Side-chain swaps in a nanobody against bacterial thioredoxin

Target, bacterial thioredoxin: MAVVEITKNNIQEIVESNNMIILDFWATWCAPCRRFAPIFESVAAKHPDVIFGKIDTEAEVELADKFQIKSIPTLMIIKESDIIFSQPGALPEEIFEQIVVKAKEIDMEEVRRENS

Starting nanobody (both chains numbered sequentially): EVQLVESGGGVVQPGRSLRLSCAASGFTFSIYSMHWVRQAPGKGLEWIGNIGTVGITNYNPSLKSLVTISRDDSTNTLYLQMNSLRAEDTAIYYCARDKRLLTVYSRDIGDLDSWGKGTLVTVSS

This is the structural model for those sequences.
Amino acid sequence: MAVVEITKNNIQEIVESNNMIILDFWATWCAPCRRFAPIFESVAAKHPDVIFGKIDTEAEVELADKFQIKSIPTLMIIKESDIIFSQPGALPEEIFEQIVVKAKEIDMEEVRRENS
Amino acid sequence: EVQLVESGGGVVQPGRSLRLSCAASGFTFSIYSMHWVRQAPGKGLEWIGNIGTVGITNYNPSLKSLVTISRDDSTNTLYLQMNSLRAEDTAIYYCARDKRLLTVYSRDIGDLDSWGKGTLVTVSS
Repeated sequence: MAVVEITKNNIQEIVESNNMIILDFWATWCAPCRRFAPIFESVAAKHPDVIFGKIDTEAEVELADKFQIKSIPTLMIIKESDIIFSQPGALPEEIFEQIVVKAKEIDMEEVRRENS
Repeated sequence: EVQLVESGGGVVQPGRSLRLSCAASGFTFSIYSMHWVRQAPGKGLEWIGNIGTVGITNYNPSLKSLVTISRDDSTNTLYLQMNSLRAEDTAIYYCARDKRLLTVYSRDIGDLDSWGKGTLVTVSS
């Protein structure tokens, strides 16, 4: 699936309807964000079973505040409604891919049980 | 139950090397970042470094030339290699689990939710 635009109007449905989503917080003035965009798109193409979404932090000030975004780009993974990864700064494609693969493999029920 | 057990400590002469191990059980080791922290006699905790789930390491800048952290997910074991040991490296060495899943770059102690009992290293001539 292609990268989707995420706003305050669709984020709740997207999080509730999908086991795992991956978020790129960005802005047009942010040169590192623009350099990361093709990496985000390349990994998204390799994982069509996962929602890859972008949040424009200038258009979505309230969402950025809710997620406590302090710098951009920020990469975040939400699985079964829990934030399981949050990384300020861009990642190289190979590192980002490894994180996505590991995130898909996490058994959240087992993690919650192990830590209850 | 989460358990972390350090081993490999002991008395060692200055200039020598030592490898510490931390055996982990009771949790899915491969998805957590792991840390080494030490405490010298009469001092506070000093963070040594960590290793993330994809093997990227981060070190306390003052120690980075002396230490190497590695992990073996197939044996649930965390390692600390220390080289060119000095008297000031005398400390109790702890391994600890980061509560955060899947961290890549982290230089802070963060929220270390499980700790071993530590292993004493004494550097003495």

All structures and binding effects described here were computed with a model, not measured.

1. The first variant was Y105I, in CDR3. The binder's Tyr105 lay against target Gln87 and Leu91 and made a backbone hydrogen bond to Gln87. The swap scored far below the starting design, which remained the current lead. The model could no longer place the binder reliably, so there were no new contacts to inspect. A short, β-branched isoleucine was probably a poor substitute for a broad ring on this surface.

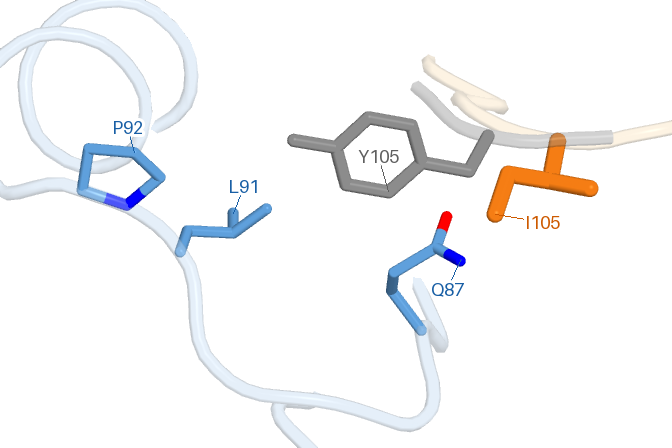
Y105I, with the old side chain in gray, the new one in orange, and target Gln87, Leu91 and Pro92 in blue. Here and below, any dashes link polar atoms that lie close in one sampled model; some don't hold up in repeat predictions, and the text doesn't count them.

2. Next came I31L in CDR1 together with V54A in CDR2. Ile31 touched target Ile106, while Val54 sat against Ile95, Gln98, Ile99 and Lys102 on a target helix. The pair ranked lower and was dropped. Leu31 still reached Ile106, and binder Leu102 picked up target Lys102, but Ala54 kept only Ile95. Thinner coverage of the helix is a plausible cause, although neither swap was tested alone.

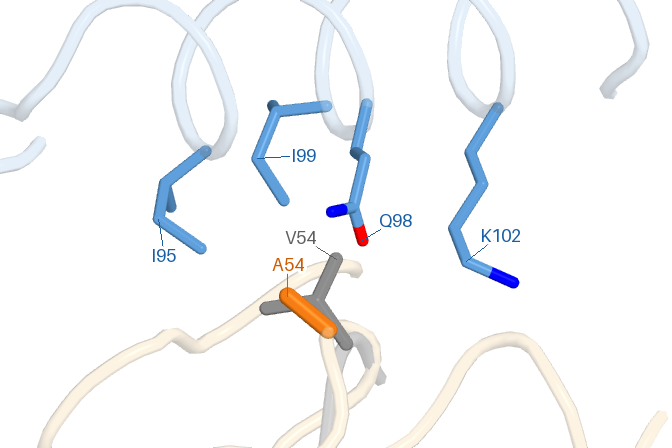
V54A beside target Ile95, Gln98, Ile99 and Lys102.

3. T28N changed a CDR1 threonine that hydrogen-bonded to target Glu114 through both backbone and side chain. It was predicted to be tolerated, scoring about level with the current lead, and was not carried forward. Asn28 only grazed Glu114. The lost bonds may have been worth little, as is common where water competes for polar groups.

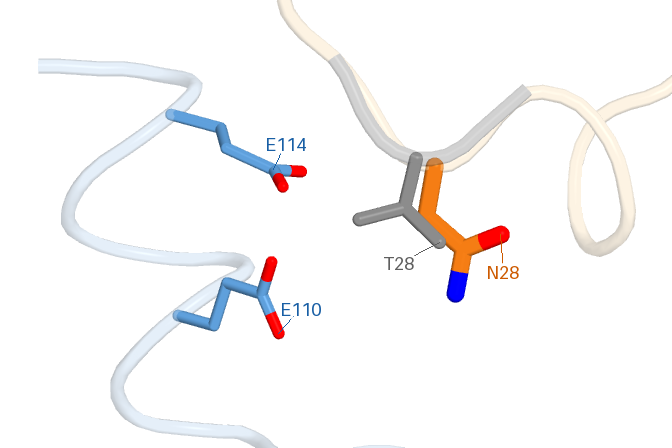
T28N near target Glu110 and Glu114.

4. At the base of CDR3, R97P replaced an arginine that hydrogen-bonded to target Asn115. The calculation strongly disfavored it, and Arg97 stayed. No dependable model of the complex emerged. Proline lacks arginine's hydrogen-bond donors and also restricts the backbone, so either the missing side chain or a distorted loop could have been responsible.

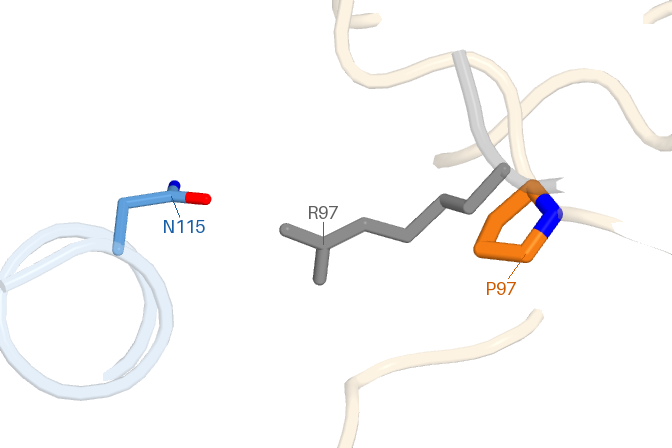
R97P with target Asn115.

5. This variant combined I56V in CDR2 with L102V in CDR3. Ile56 rested on target Ile95, and the binder's Leu102 nestled among target Ile84, Phe85, Ala103 and Ile106. It scored below the current lead and was set aside. Val56 held on to Ile95, but Val102 retained only Phe85, and binder Val54 lost its contact with Ile95. The contacts suggested that valine was too short for the hydrophobic patch Leu102 had filled, though this variant could not separate the swaps.

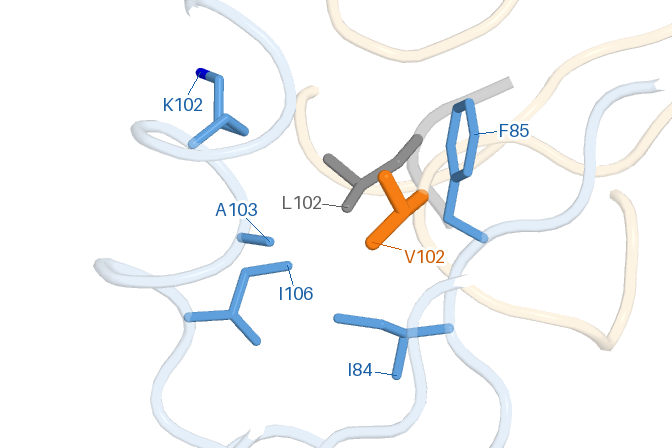
L102V among target Ile84, Phe85, Lys102, Ala103 and Ile106.

6. T53A altered a CDR2 threonine that only brushed target Ile99 and Lys102. The swap was predicted to be advantageous, and the variant became the current lead. Ala53 settled against Lys102, and binder Leu102 added target Ile99 and Lys102. Meanwhile, binder Val54 lost target Ile95, and Tyr105 stopped packing against target Gln87. A smaller side chain with no hydroxyl to bury may have let the loops sit more comfortably on the helix.

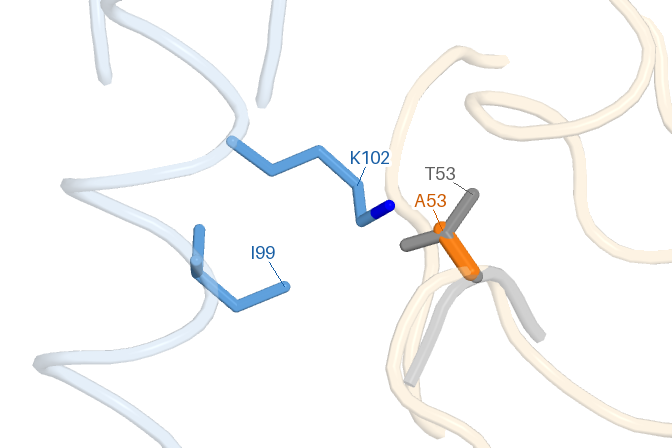
T53A next to target Ile99 and Lys102.

7. Y105W exchanged one aromatic residue for another in CDR3. In the current lead, Tyr105 touched target Leu91 and had its backbone hydrogen bond to Gln87. Tryptophan ranked lower and was not kept. It contacted both Gln87 and Leu91 but lacked the hydrogen bond. Elsewhere, binder Ser30 gained a backbone hydrogen bond to target Lys102, while Ala53 lost contact with that lysine. The larger ring may have nudged the loop out of alignment with the target strand.

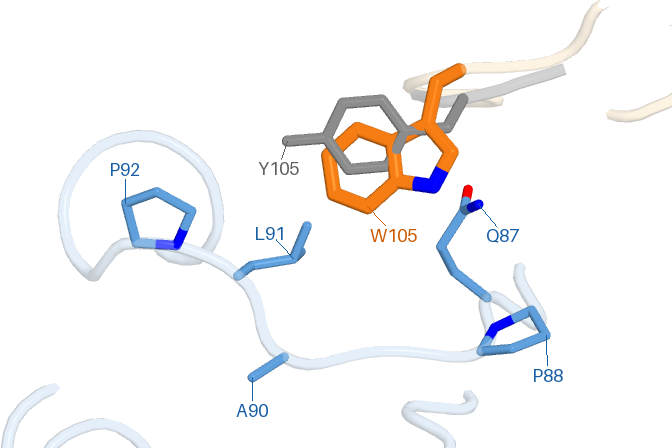
Y105W with target Gln87, Pro88, Ala90, Leu91 and Pro92.

8. T28S in CDR1 arrived together with L101P in CDR3. Thr28 hydrogen-bonded to target Glu114, and Leu101 leaned on Ile84 in a target strand. The pair was predicted to be severely damaging and was discarded. The model found no convincing way to dock it. Since position 28 had already tolerated asparagine, a proline in the contacting stretch of CDR3 was the likelier culprit, but that remained an inference.

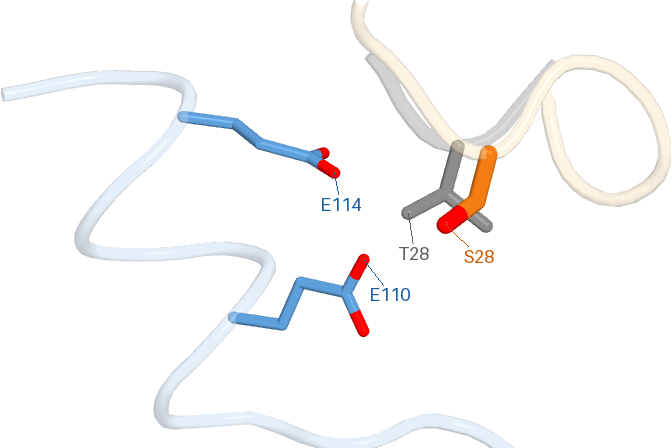
T28S near target Glu110 and Glu114.

9. A53Y put tyrosine in place of the CDR2 alanine that lay against target Lys102. This variant scored far below the current lead, so Ala53 was retained. Its position on the target was too uncertain to read contacts from. With alanine ahead of threonine and tyrosine far behind, limited room at this site is the simplest interpretation.

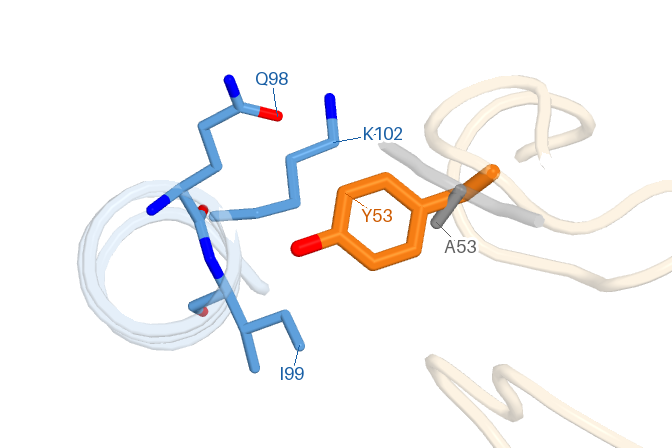
A53Y beside target Gln98, Ile99 and Lys102.

10. R97G removed the side chain of the CDR3 arginine that hydrogen-bonded to target Asn115. Glycine ranked far lower and was rejected. As with proline, no reliable complex was predicted. That a flexible and a rigid replacement fared alike suggested that the arginine itself mattered, through its hydrogen bond or by supporting the base of the loop.

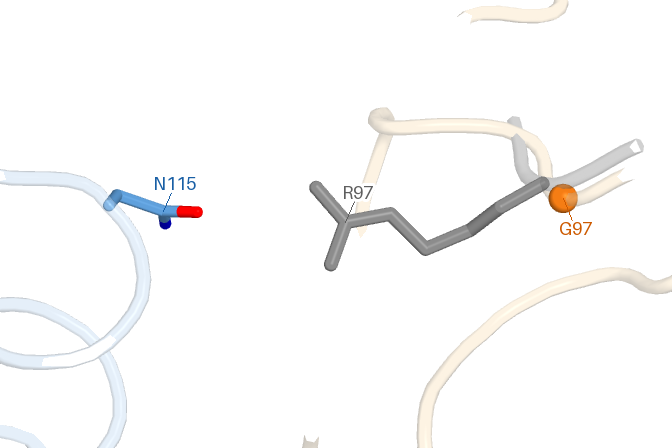
R97G with target Asn115.

11. In CDR1, G26N added a side chain where glycine had made only glancing contact with target Glu114. The calculation neither favored nor disfavored it, and the current lead was unchanged. Asn26 stayed just as marginal to Glu114, while binder Tyr105 regained its packing against target Gln87. The position seemed too peripheral for this swap to matter.

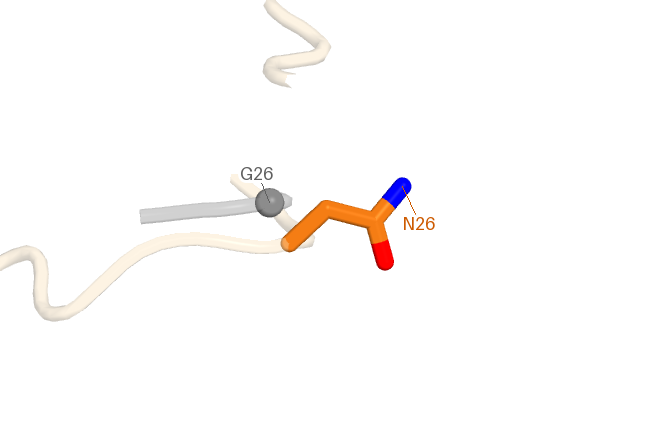
G26N, with no target residue close enough to be drawn.

12. L101V shortened the CDR3 leucine that contacted target Ile84. It was predicted to be highly damaging, and leucine stayed. Val101 still touched Ile84, although binder Val104 lost a contact with target Leu91. Those modest changes did not fully explain so large a drop. Valine's shorter reach and branching near the backbone may have altered how the loop sat.

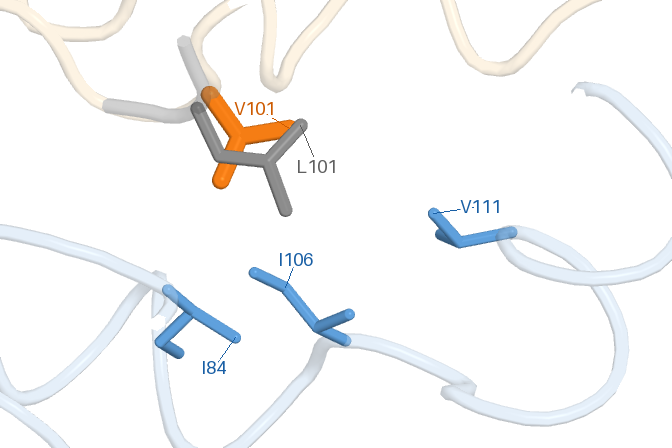
L101V among target Ile84, Ile106 and Val111.

13. S30Y and I31L changed neighboring CDR1 residues. Ser30 skimmed target Lys102, and Ile31 by now lay against both Lys102 and Ile106. The calculation heavily disfavored the combination, and neither swap was kept. The model gave no trustworthy binding orientation. Tyrosine may have crowded the helix, but I31L had also been in a lower-ranking pair in variant 2, so either swap could have contributed.

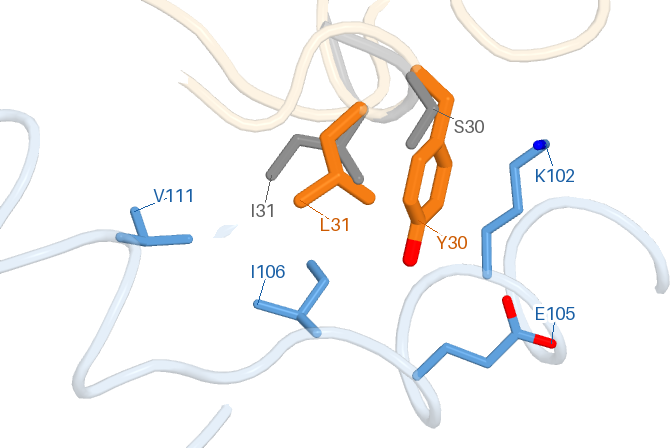
S30Y and I31L with target Lys102, Glu105, Ile106 and Val111.

14. I56V was now tried alone, trimming the CDR2 isoleucine that rested on target Ile95. It scored above the current lead and took its place, carrying T53A along. Val56 kept the Ile95 contact, and binder Ala53 lost target Lys102, so the contacts offered no clear reason for the gain. The result did point toward L102V as the liability in variant 5, though that variant had still carried Thr53.

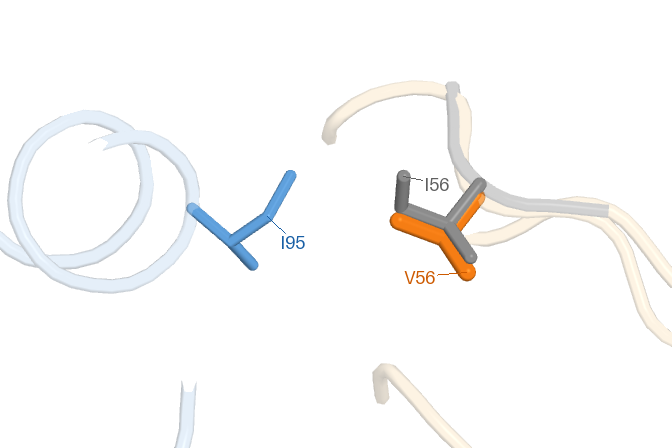
I56V next to target Ile95.

15. Y32L replaced a CDR1 tyrosine that hydrogen-bonded to target Asn115. The variant ranked far lower and went no further. Leu32 made no lasting contact with the target, and binder Val104 lost a backbone hydrogen bond to target Gln87. Leucine has neither the length nor the hydroxyl of tyrosine, which probably left Asn115 without a useful partner.

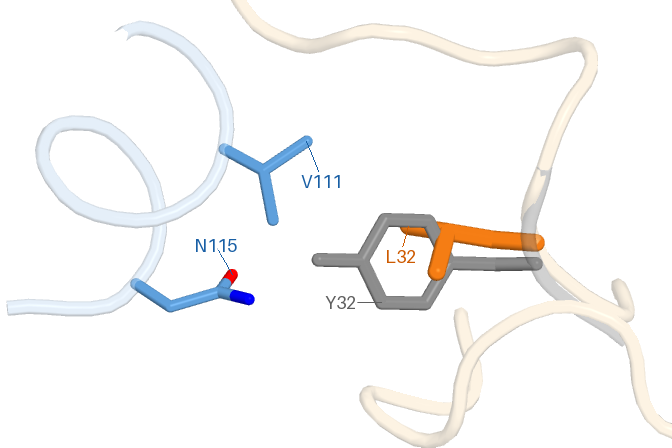
Y32L near target Val111 and Asn115.

16. K99R and D111Y were both in CDR3, where neither Lys99 nor Asp111 consistently touched the target. The calculation favored the pair, and this variant became the current lead. The binder's new Arg99 and Tyr111 made no persistent target contacts either, and Val104 lost its backbone hydrogen bond to target Gln87. The contacts therefore did not explain the gain. A change in loop shape, or one less negative charge facing an acidic target, might have helped, but neither swap could be credited individually.

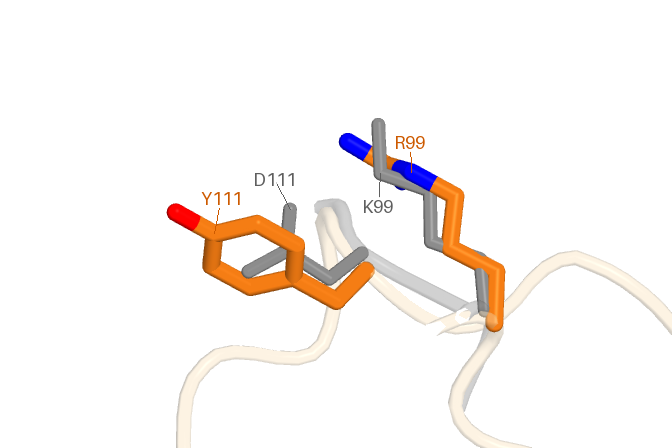
K99R and D111Y, with no target residue near enough to be drawn.

17. V54L lengthened the CDR2 valine that now contacted target Gln98 and Ile99. It scored far below the current lead and was dropped. Leu54 touched the same residues, but binder Ile31 lost target Lys102, binder Val56 lost target Ile95, and binder Leu102 lost target Ile99. Losses across all three CDRs suggested that the longer side chain propped the binder away from the helix.

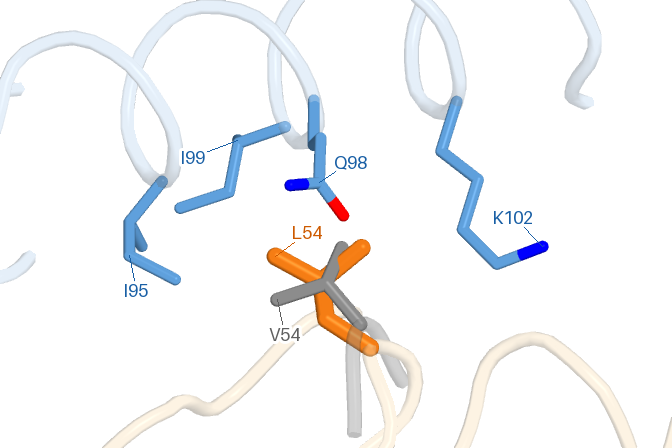
V54L beside target Ile95, Gln98, Ile99 and Lys102.

The best design overall was variant 16, carrying T53A, I56V, K99R and D111Y. It ranked far higher than the starting nanobody, and its interface was predicted with confidence.

Final sequence: EVQLVESGGGVVQPGRSLRLSCAASGFTFSIYSMHWVRQAPGKGLEWIGNIGAVGVTNYNPSLKSLVTISRDDSTNTLYLQMNSLRAEDTAIYYCARDRRLLTVYSRDIGYLDSWGKGTLVTVSS

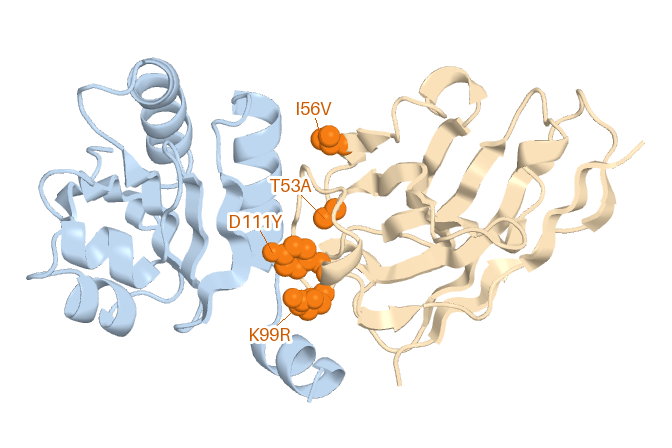
The whole final complex, with the target in pale blue, the binder in pale orange, and side chains that differ from the start as orange spheres.

For this target, the predictions favor a hydrophobic CDR3 spread over the strand residues Ile84 and Phe85 and the neighboring helical surface. In the final model, binder Leu101 covered target Ile84 and Val111, and binder Leu102 met target Phe85, Ile99, Lys102, Ala103 and Ile106. Binder Val104 lay on target Phe85, Ile95 and Ile99, with Tyr105 on target Leu91. Leucine is preferred at binder position 101 and probably at 102, and tyrosine is preferred to tryptophan or isoleucine at 105.

Against the target helix from Ile95 to Lys102, the calculation favors compact nonpolar side chains in CDR2: alanine at 53 and valine at 54 and 56. In CDR1, Ile31 extends this packing to target Lys102 and Ile106. Among the polar contacts, the predictions support keeping binder Tyr32 and Arg97 as partners for target Asn115, whereas Thr28's bonds to target Glu114 appear dispensable. Binder Arg99 and Tyr111 are favored as a pair despite lacking steady target contacts.

The changes to avoid, on these predictions, are added bulk at binder positions 53 and 54, shortening of the CDR3 contact leucines, loss of either partner for Asn115, and proline at 97 or, probably, 101.